# An antibody Fv against a VRR-NUC domain protein

The starting design is an antibody Fv set against a VRR-NUC domain-containing protein from Actinomycetes.

Target: MTEEQFRRHVRKIAALRGWTLAYHTHNSQRSDAGWPDEVYGHPKTRRTIFAEFKSNTGRLRPEQRDWLRHLAACGFETALWRPKDLDLIVTVLAPNGPRAQLPEHF

Starting design: VH: QVQLVQSGAEVKKPGSSVKVSCKASGYTSDDLVLHWVRQAPGQGLEWIGWILLEISVSEYNEKFKGKATITADESTNTAYMELSSLRSEDTAVYYCARDEGDVAFAYWGQGTLVTVSS VL: DIQMTQSPSTLSASVGDRVTITCRSSQSLLYSNNKNFLEWYQQKPGKAPKLLIYKASNLQSGVPARFSGSGSGTEFTLTISSLQPDDFATYYCFQSLYVPFTFGQGTKVEVK

Structure prediction before any mutation:
Amino acid sequence: MTEEQFRRHVRKIAALRGWTLAYHTHNSQRSDAGWPDEVYGHPKTRRTIFAEFKSNTGRLRPEQRDWLRHLAACGFETALWRPKDLDLIVTVLAPNGPRAQLPEHF
Amino acid sequence: QVQLVQSGAEVKKPGSSVKVSCKASGYTSDDLVLHWVRQAPGQGLEWIGWILLEISVSEYNEKFKGKATITADESTNTAYMELSSLRSEDTAVYYCARDEGDVAFAYWGQGTLVTVSS
Amino acid sequence: DIQMTQSPSTLSASVGDRVTITCRSSQSLLYSNNKNFLEWYQQKPGKAPKLLIYKASNLQSGVPARFSGSGSGTEFTLTISSLQPDDFATYYCFQSLYVPFTFGQGTKVEVK
Repeated sequence: MTEEQFRRHVRKIAALRGWTLAYHTHNSQRSDAGWPDEVYGHPKTRRTIFAEFKSNTGRLRPEQRDWLRHLAACGFETALWRPKDLDLIVTVLAPNGPRAQLPEHF
Repeated sequence: QVQLVQSGAEVKKPGSSVKVSCKASGYTSDDLVLHWVRQAPGQGLEWIGWILLEISVSEYNEKFKGKATITADESTNTAYMELSSLRSEDTAVYYCARDEGDVAFAYWGQGTLVTVSS
Repeated sequence: DIQMTQSPSTLSASVGDRVTITCRSSQSLLYSNNKNFLEWYQQKPGKAPKLLIYKASNLQSGVPARFSGSGSGTEFTLTISSLQPDDFATYYCFQSLYVPFTFGQGTKVEVK
């Protein structure tokens, strides 16, 4: 599964579960380096998730890691999502799902 | 053209199960989502659940958890819905419908009548 | 769960009449991109529902221009400007924002 195909599936699941405002940065020159790929908002539950998408083998750049750490430190739900995480992602996006979290020792 | 073709009508005894199929044909994307909707005789429409076929991710109306099981065979673009422990109140027409994005259903199957009688 | 209530439940009308059907949701269907997550479907006996209007006011391809949708938030209206013989049917509103997605109870438009 390509990173783009994976992102499309997750966005579709998110939309079907009431997560809206999926934003994808397509021009990095107009955004700070490393800004997360997608932002999901759920107004009813008042949750916002900042998500970086990678293939199972894709490398996380230092600036992407810095942005994810910073957003997590500000109290936002943040995630690094890979196709192998799909079951967890489906659980997080459920209406009463747990908070999205970065991997331990991130 | 996109078409949704469902399996034929079923007559079942109480306590048995039934599996209804819905095959999508024509152009379909790799994010194909099918929904199941039922209509009891003389009554309104009721949403059951959806499935994203390629990855077999589904979600149910809580009312139908334990009653309905939605599955897919991505290789044939076919969704299935199995109803267990059938009762007379499960008698209905069951429709599948294609999600066009934002949960609008422009394409519907022809419906499958499931009759549960002793 | 979002309850959808249609009014009236049954409507008697003649060809040429202007018909209005209202739908009220128990929660706002207006979302952050100024979209209202509400659809209107037409259903005739023995047939699958047919999509008429999506996102409150957008006419589906192939649907006659005499159909229109309006409203926002919790109150929505389907209007048939001049009723035709083909329009005698049952009409359902549908909220498409939050699971479980829910239909109104239906409005039967029948000949007077």

Numbering runs sequentially along each chain, without an antibody numbering scheme. All structures and changes in binding here come from computation, and none has been measured.

The heavy chain lies along a target helix. Heavy Val33, Trp50, Leu52, Ile55 and Val57 together cover target His9, Lys12, Ile13 and Leu16 and reach Leu86 and Val90. Heavy Asp30, Asp99 and Glu59 pair with target Arg8, Lys12 and Arg17 respectively, and heavy Glu54 hydrogen-bonds to His9. Beyond the helix, light Tyr31 and Tyr98 rest on strands and loops around target Thr20 and His42. This design is the first baseline.

## Round 1

With heavy D30A and W50M and light Y31K and S32G, the modelled interaction gets weaker. Heavy Ala30 cannot keep the salt bridge to target Arg8 or the hydrogen bond to Gln5, and Met50 holds Leu16 but loses Ile13. Light Lys31 only grazes target Thr20, while Gly32 gives up Leu21. The pose shifts too, so no single loss can be blamed.

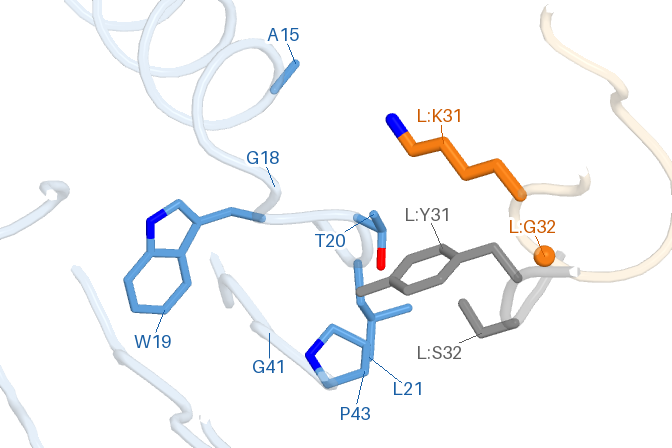
Light Y31K and S32G near target Thr20, Leu21 and Pro43, with old side chains gray, new ones orange and target residues blue. In every panel, a dashed line is a polar contact in that particular model; the text counts only contacts that most of the models share.

## Round 2

Heavy L52P and V57L give a design predicted to bind far worse. The original residues flank target Ile13, with Leu52 also touching His9 and Val57 touching Val90. The variant cannot be placed reliably, so its contacts are unknown, though proline may distort CDR-H2.

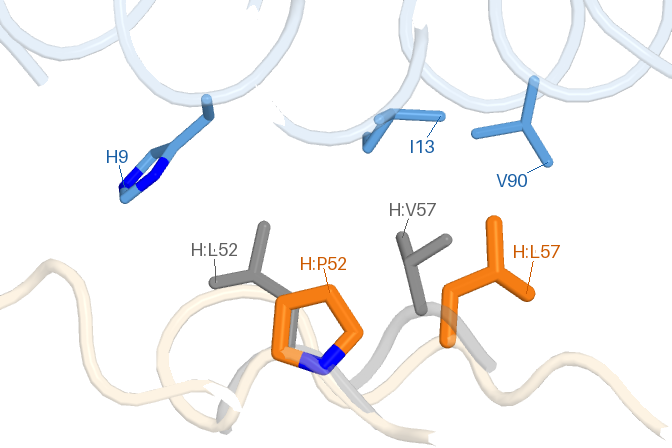
Heavy L52P and V57L overlaid on the baseline pose, beside target His9, Ile13 and Val90.

## Round 3

Combining heavy D30S, I55V, V57G and S58G makes the modelled interaction much weaker, and no dependable pose emerges. The mutations remove the charge facing target Arg8 and trim the side chains covering His9, Ile13, Leu86 and Val90. Adjacent glycines could also loosen the loop.

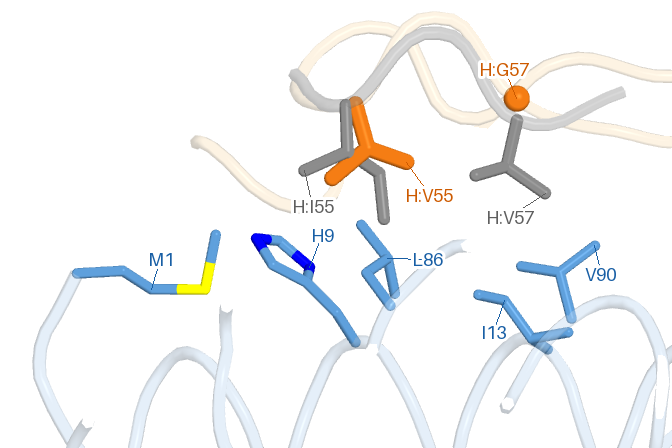
Heavy I55V and V57G superposed on the baseline pose, with target His9, Ile13, Leu86 and Val90.

## Round 4

Heavy I55T alone is predicted to bind far more weakly. Ile55 lies against target His9 and Leu86. Threonine keeps the branched shape but is shorter and polar, which probably suits this greasy spot poorly, although the resulting pose is too uncertain to confirm that.

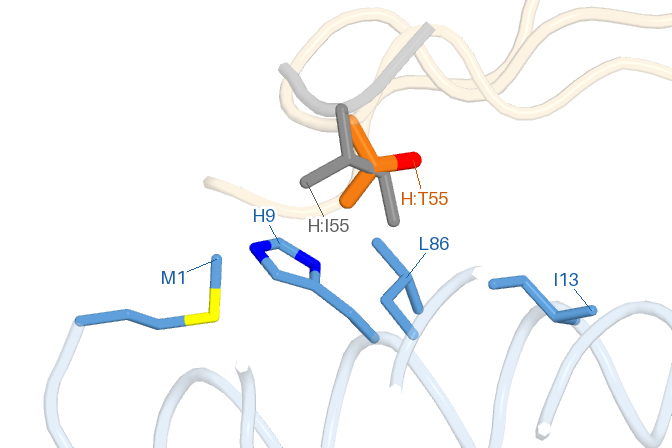
Heavy I55T near target Met1, His9, Ile13 and Leu86.

## Round 5

After light Q27L, the design is predicted to bind worse. Gln27 only brushes target Lys44, and leucine makes no lasting contact. Across the interface, heavy Asp30 loses its hydrogen bond to target Gln5, but these small differences do not clearly explain the result.

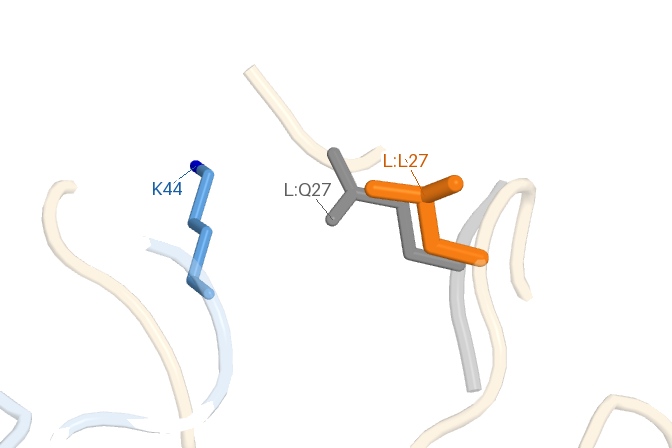
Light Q27L beside target Lys44.

## Round 6

Heavy D31H, I55V and D99V, together with light Y98S, leave the modelled interaction far weaker and the pose unresolved. Heavy Asp31 was marginal, but the other mutations shorten heavy Ile55, remove the acid paired with target Lys12, and take the light-chain ring off target Gly18, His42 and Lys44. Any of these could contribute.

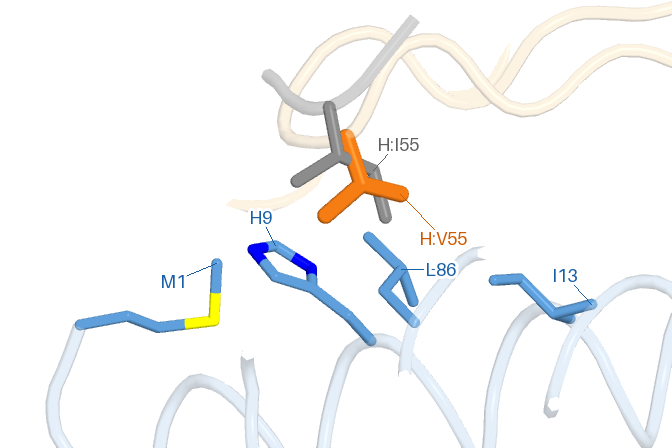
Heavy I55V laid onto the baseline pose, near target His9, Ile13 and Leu86.

## Round 7

The variant carrying heavy D30L and G101A with light Y98R and F101L is predicted to bind much worse. It has no trustworthy pose. Both residues numbered 101 had only glancing contacts, so likelier causes are the lost acid opposite target Arg8 and an arginine replacing the tyrosine beside positively charged target Lys44.

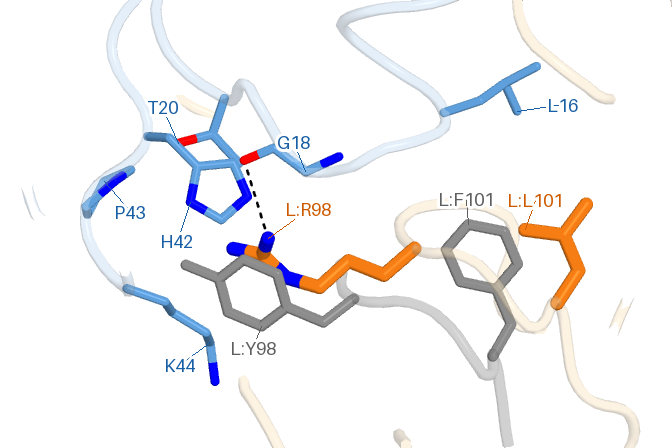
Light Y98R and F101L with target Leu16, Gly18, His42 and Lys44.

## Round 8

Heavy D30H and D99Y weaken the modelled interaction greatly. Rings replace the aspartates that paired with target Arg8 and Lys12. Lost charge complementarity and added bulk are both plausible causes, but with the pose uncertain they cannot be separated.

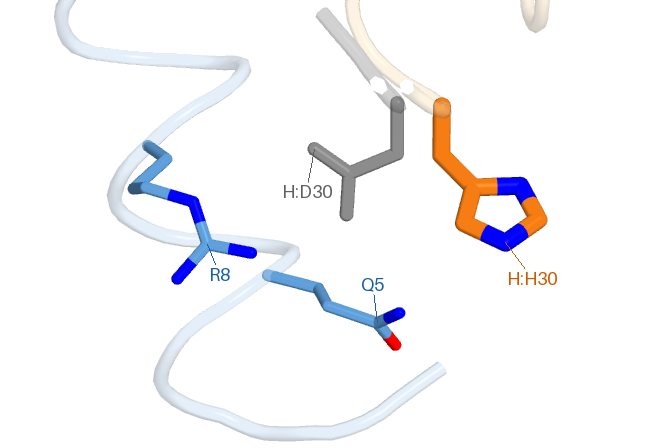
Heavy D30H next to target Gln5 and Arg8.

## Round 9

With heavy I55Q, the Fv is predicted to bind far more weakly, again without a settled pose. Glutamine has the length that threonine lacks, yet it also fares badly. The site between target His9 and Leu86 therefore seems to need hydrophobic bulk as well as reach.

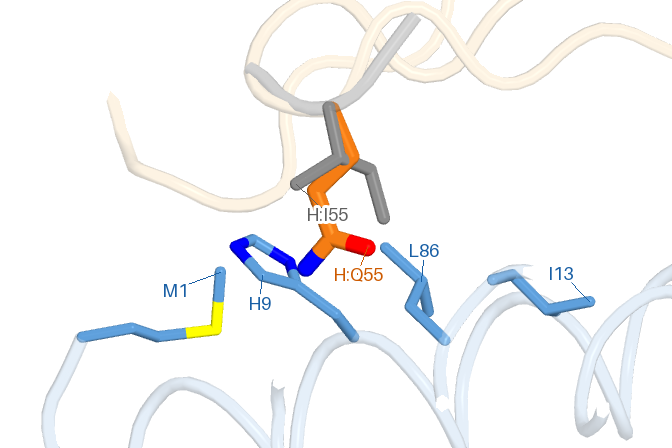
Heavy I55Q overlaid on the baseline pose, facing target His9 and Leu86.

## Round 10

Pairing heavy G101K with light F101Y makes the modelled interaction weaker. The tyrosine gains a hydrogen bond to the backbone of target Leu16, which phenylalanine merely skimmed. The lysine finds no partner, and the heavy Asp30 bond to target Gln5 disappears. A positive charge may be unwelcome where glycine sat near target Lys12.

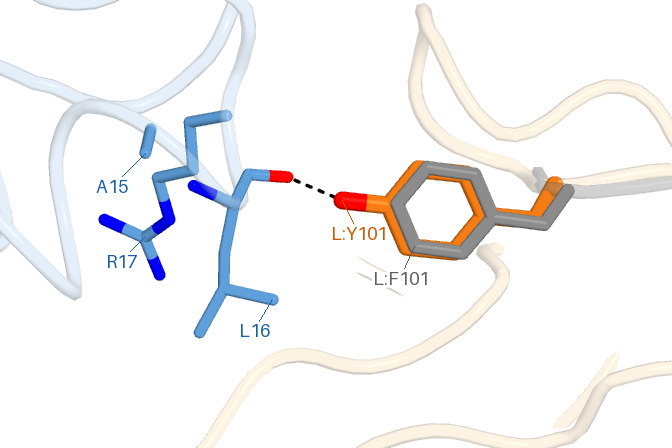
Light F101Y with target Ala15, Leu16 and Arg17.

## Round 11

Light F37R is predicted to bind more tightly and becomes the baseline. Phe37 had no persistent target contact, whereas the long, flexible arginine just reaches target Ala15 and Thr20. Heavy Leu52 and Asp99 now pack against target Lys12, while light Tyr31 leaves Pro43. The direct contact is so faint that the benefit may lie partly in how the Fv settles on the helix.

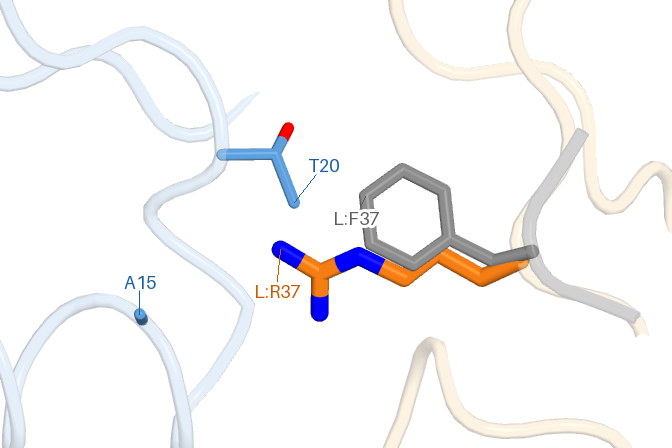
Light F37R near target Ala15 and Thr20.

## Round 12

Light Y31G and R37K leave the modelled interaction essentially unchanged, and the baseline stays. Glycine gives up most of the packing on target Thr20, and lysine loses arginine's light touch. Light Ser32 may compensate by hydrogen-bonding to the Thr20 backbone and packing on target Leu21. A ring at light 31 appears dispensable in this setting.

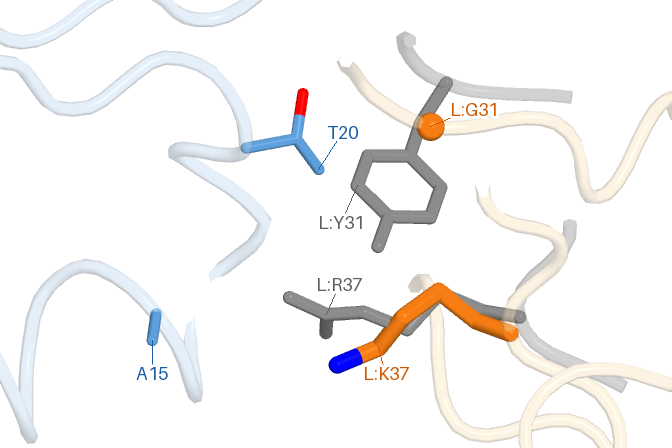
Light Y31G and R37K with target Ala15 and Thr20.

## Round 13

With light Y31R and Y98K, the design is predicted to bind far worse. Arg31 still lies on target Thr20. Lys98, however, abandons tyrosine's packing on target Gly18, His42 and Lys44 and puts a positive charge close to that lysine. Heavy Asp99 also loses packing on target Lys12. Repulsion and the missing ring at light 98 are the likeliest explanation.

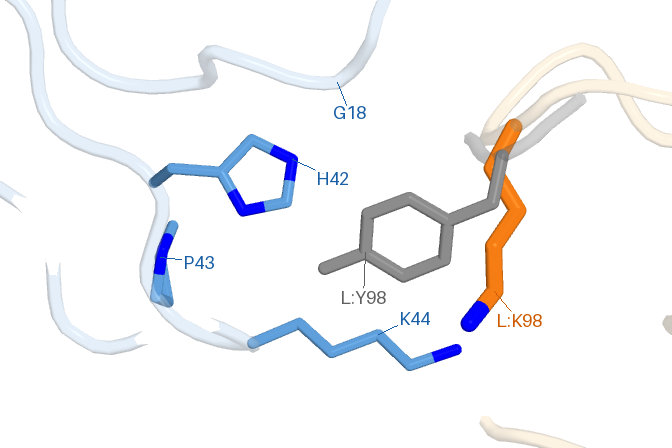
Light Y98K among target Gly18, His42, Pro43 and Lys44.

## Round 14

The modelled interaction becomes much weaker with heavy L52Y and V57Y. Leu52 and Val57 sit against target His9, Lys12, Ile13 and Val90, where a pair of tyrosines may simply not fit. No credible pose is available to check this.

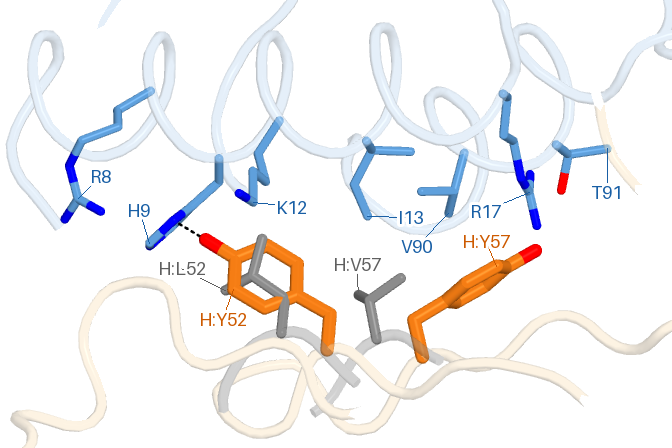
Heavy L52Y and V57Y beside target His9, Lys12, Ile13 and Val90.

## Round 15

Heavy D31T with light S96V is predicted to bind better, and both are carried forward. Asp31 hardly met target His9, but threonine hydrogen-bonds to it and packs on Lys12, a good use of a side chain with both hydroxyl and methyl groups. Heavy Val103 gains target Leu16, while heavy Leu52 leaves Lys12. Light 96 makes no steady contact either way, so threonine looks the likelier contributor, though it is not tested alone.

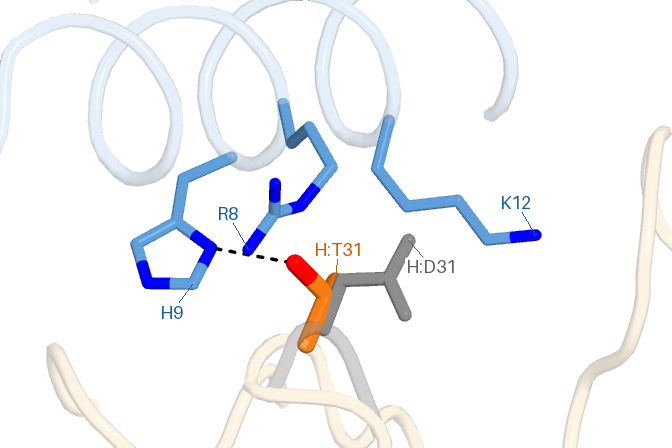
Heavy D31T with target Arg8, His9 and Lys12.

## Round 16

Heavy D30E is predicted to bind about as well as the baseline and is not kept. The longer acid loses the salt bridge to target Arg8. Heavy Thr31 also slips off Lys12, and heavy Leu52 and Ile55 off His9. The contacts do not explain the even result, but it suggests this salt bridge is not essential.

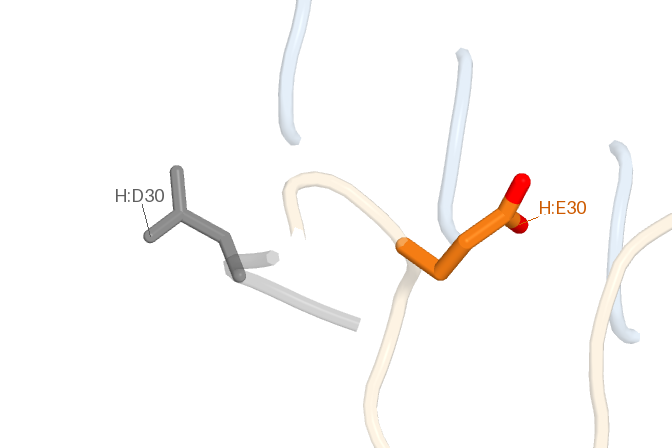
Heavy D30E, with the earlier binder laid onto the new pose and no target residue close enough to draw.

## Round 17

On adding heavy V103I and light Y31F, N33K and V99E, the modelled interaction gets stronger, and this becomes the baseline. The clearest new contact is light Glu99, which packs and forms a salt bridge with target Arg17, where valine only grazed Leu16. Heavy Ile103 keeps target Leu16, light Phe31 keeps Thr20, and light Lys33 stays clear of the target. Heavy Val57 additionally reaches Leu86. The new charge pair is an attractive explanation, but the mutations share the credit.

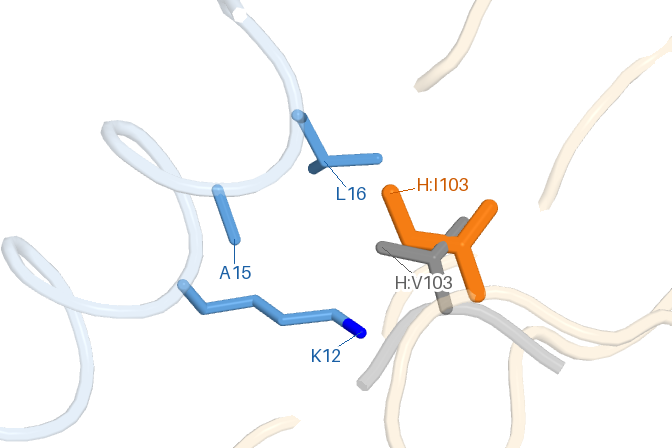
Heavy V103I near target Lys12, Ala15 and Leu16.

## Round 18

Light R37E and E99D are predicted to bind more weakly, so neither is kept. In the baseline, light Arg37 hydrogen-bonds to the backbone of target Ala15, and glutamate has no donor to replace it. Light Asp99 retains its charge but loses target Arg17, probably because it is too short.

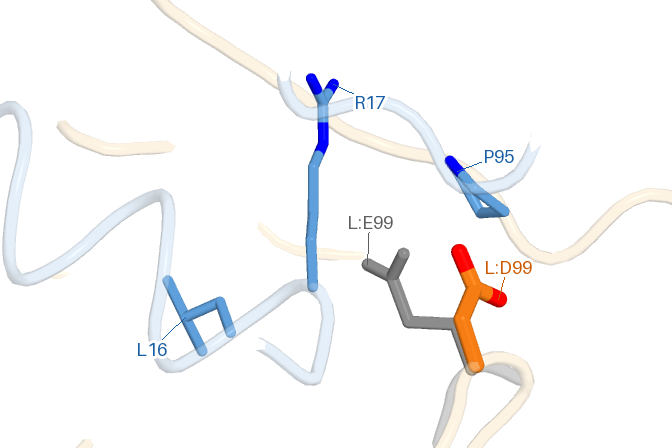
Light E99D with target Leu16, Arg17 and Pro95.

## What this target wants from a binder

The best design is that of round 17, with heavy D31T and V103I and light Y31F, N33K, F37R, S96V and V99E. Its modelled interface is confident, and it is predicted to bind far better than the start.

Final design: VH: QVQLVQSGAEVKKPGSSVKVSCKASGYTSDTLVLHWVRQAPGQGLEWIGWILLEISVSEYNEKFKGKATITADESTNTAYMELSSLRSEDTAVYYCARDEGDIAFAYWGQGTLVTVSS VL: DIQMTQSPSTLSASVGDRVTITCRSSQSLLFSKNKNRLEWYQQKPGKAPKLLIYKASNLQSGVPARFSGSGSGTEFTLTISSLQPDDFATYYCFQVLYEPFTFGQGTKVEVK

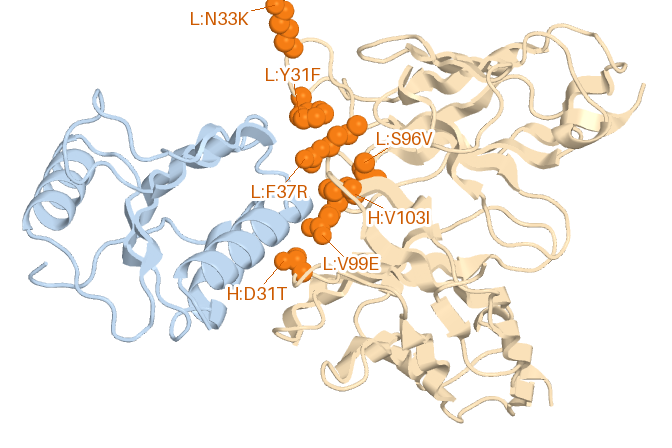
The final complex, with the target pale blue, the binder pale orange and the side chains that differ from the start as orange spheres.

The predictions favor a hydrophobic core over target His9, Ile13, Leu16, Leu86 and Val90. Heavy Val33, Trp50, Leu52, Ile55, Val57 and Ile103 supply it. The clearest case is Ile55, where both polar replacements are costly on their own.

Around that core, they favor acids that reach the helix's basic residues: heavy Asp99 for target Lys12, heavy Glu59 and light Glu99 for Arg17, and, less strictly, heavy Asp30 for Arg8. Heavy Thr31 and Glu54 offer hydrogen bonds to target His9, and light Arg37 offers one to the Ala15 backbone. Light 98 appears to want its aromatic ring against target His42 and Lys44, while light 31 is more forgiving.

The predictions argue against polar residues at heavy 55, reshaping heavy 52 and 57 together, and positive charge near target Lys12 or Lys44, though most of this evidence comes from combined mutations. They favor keeping the core intact and adding contacts from positions that start just short of the target.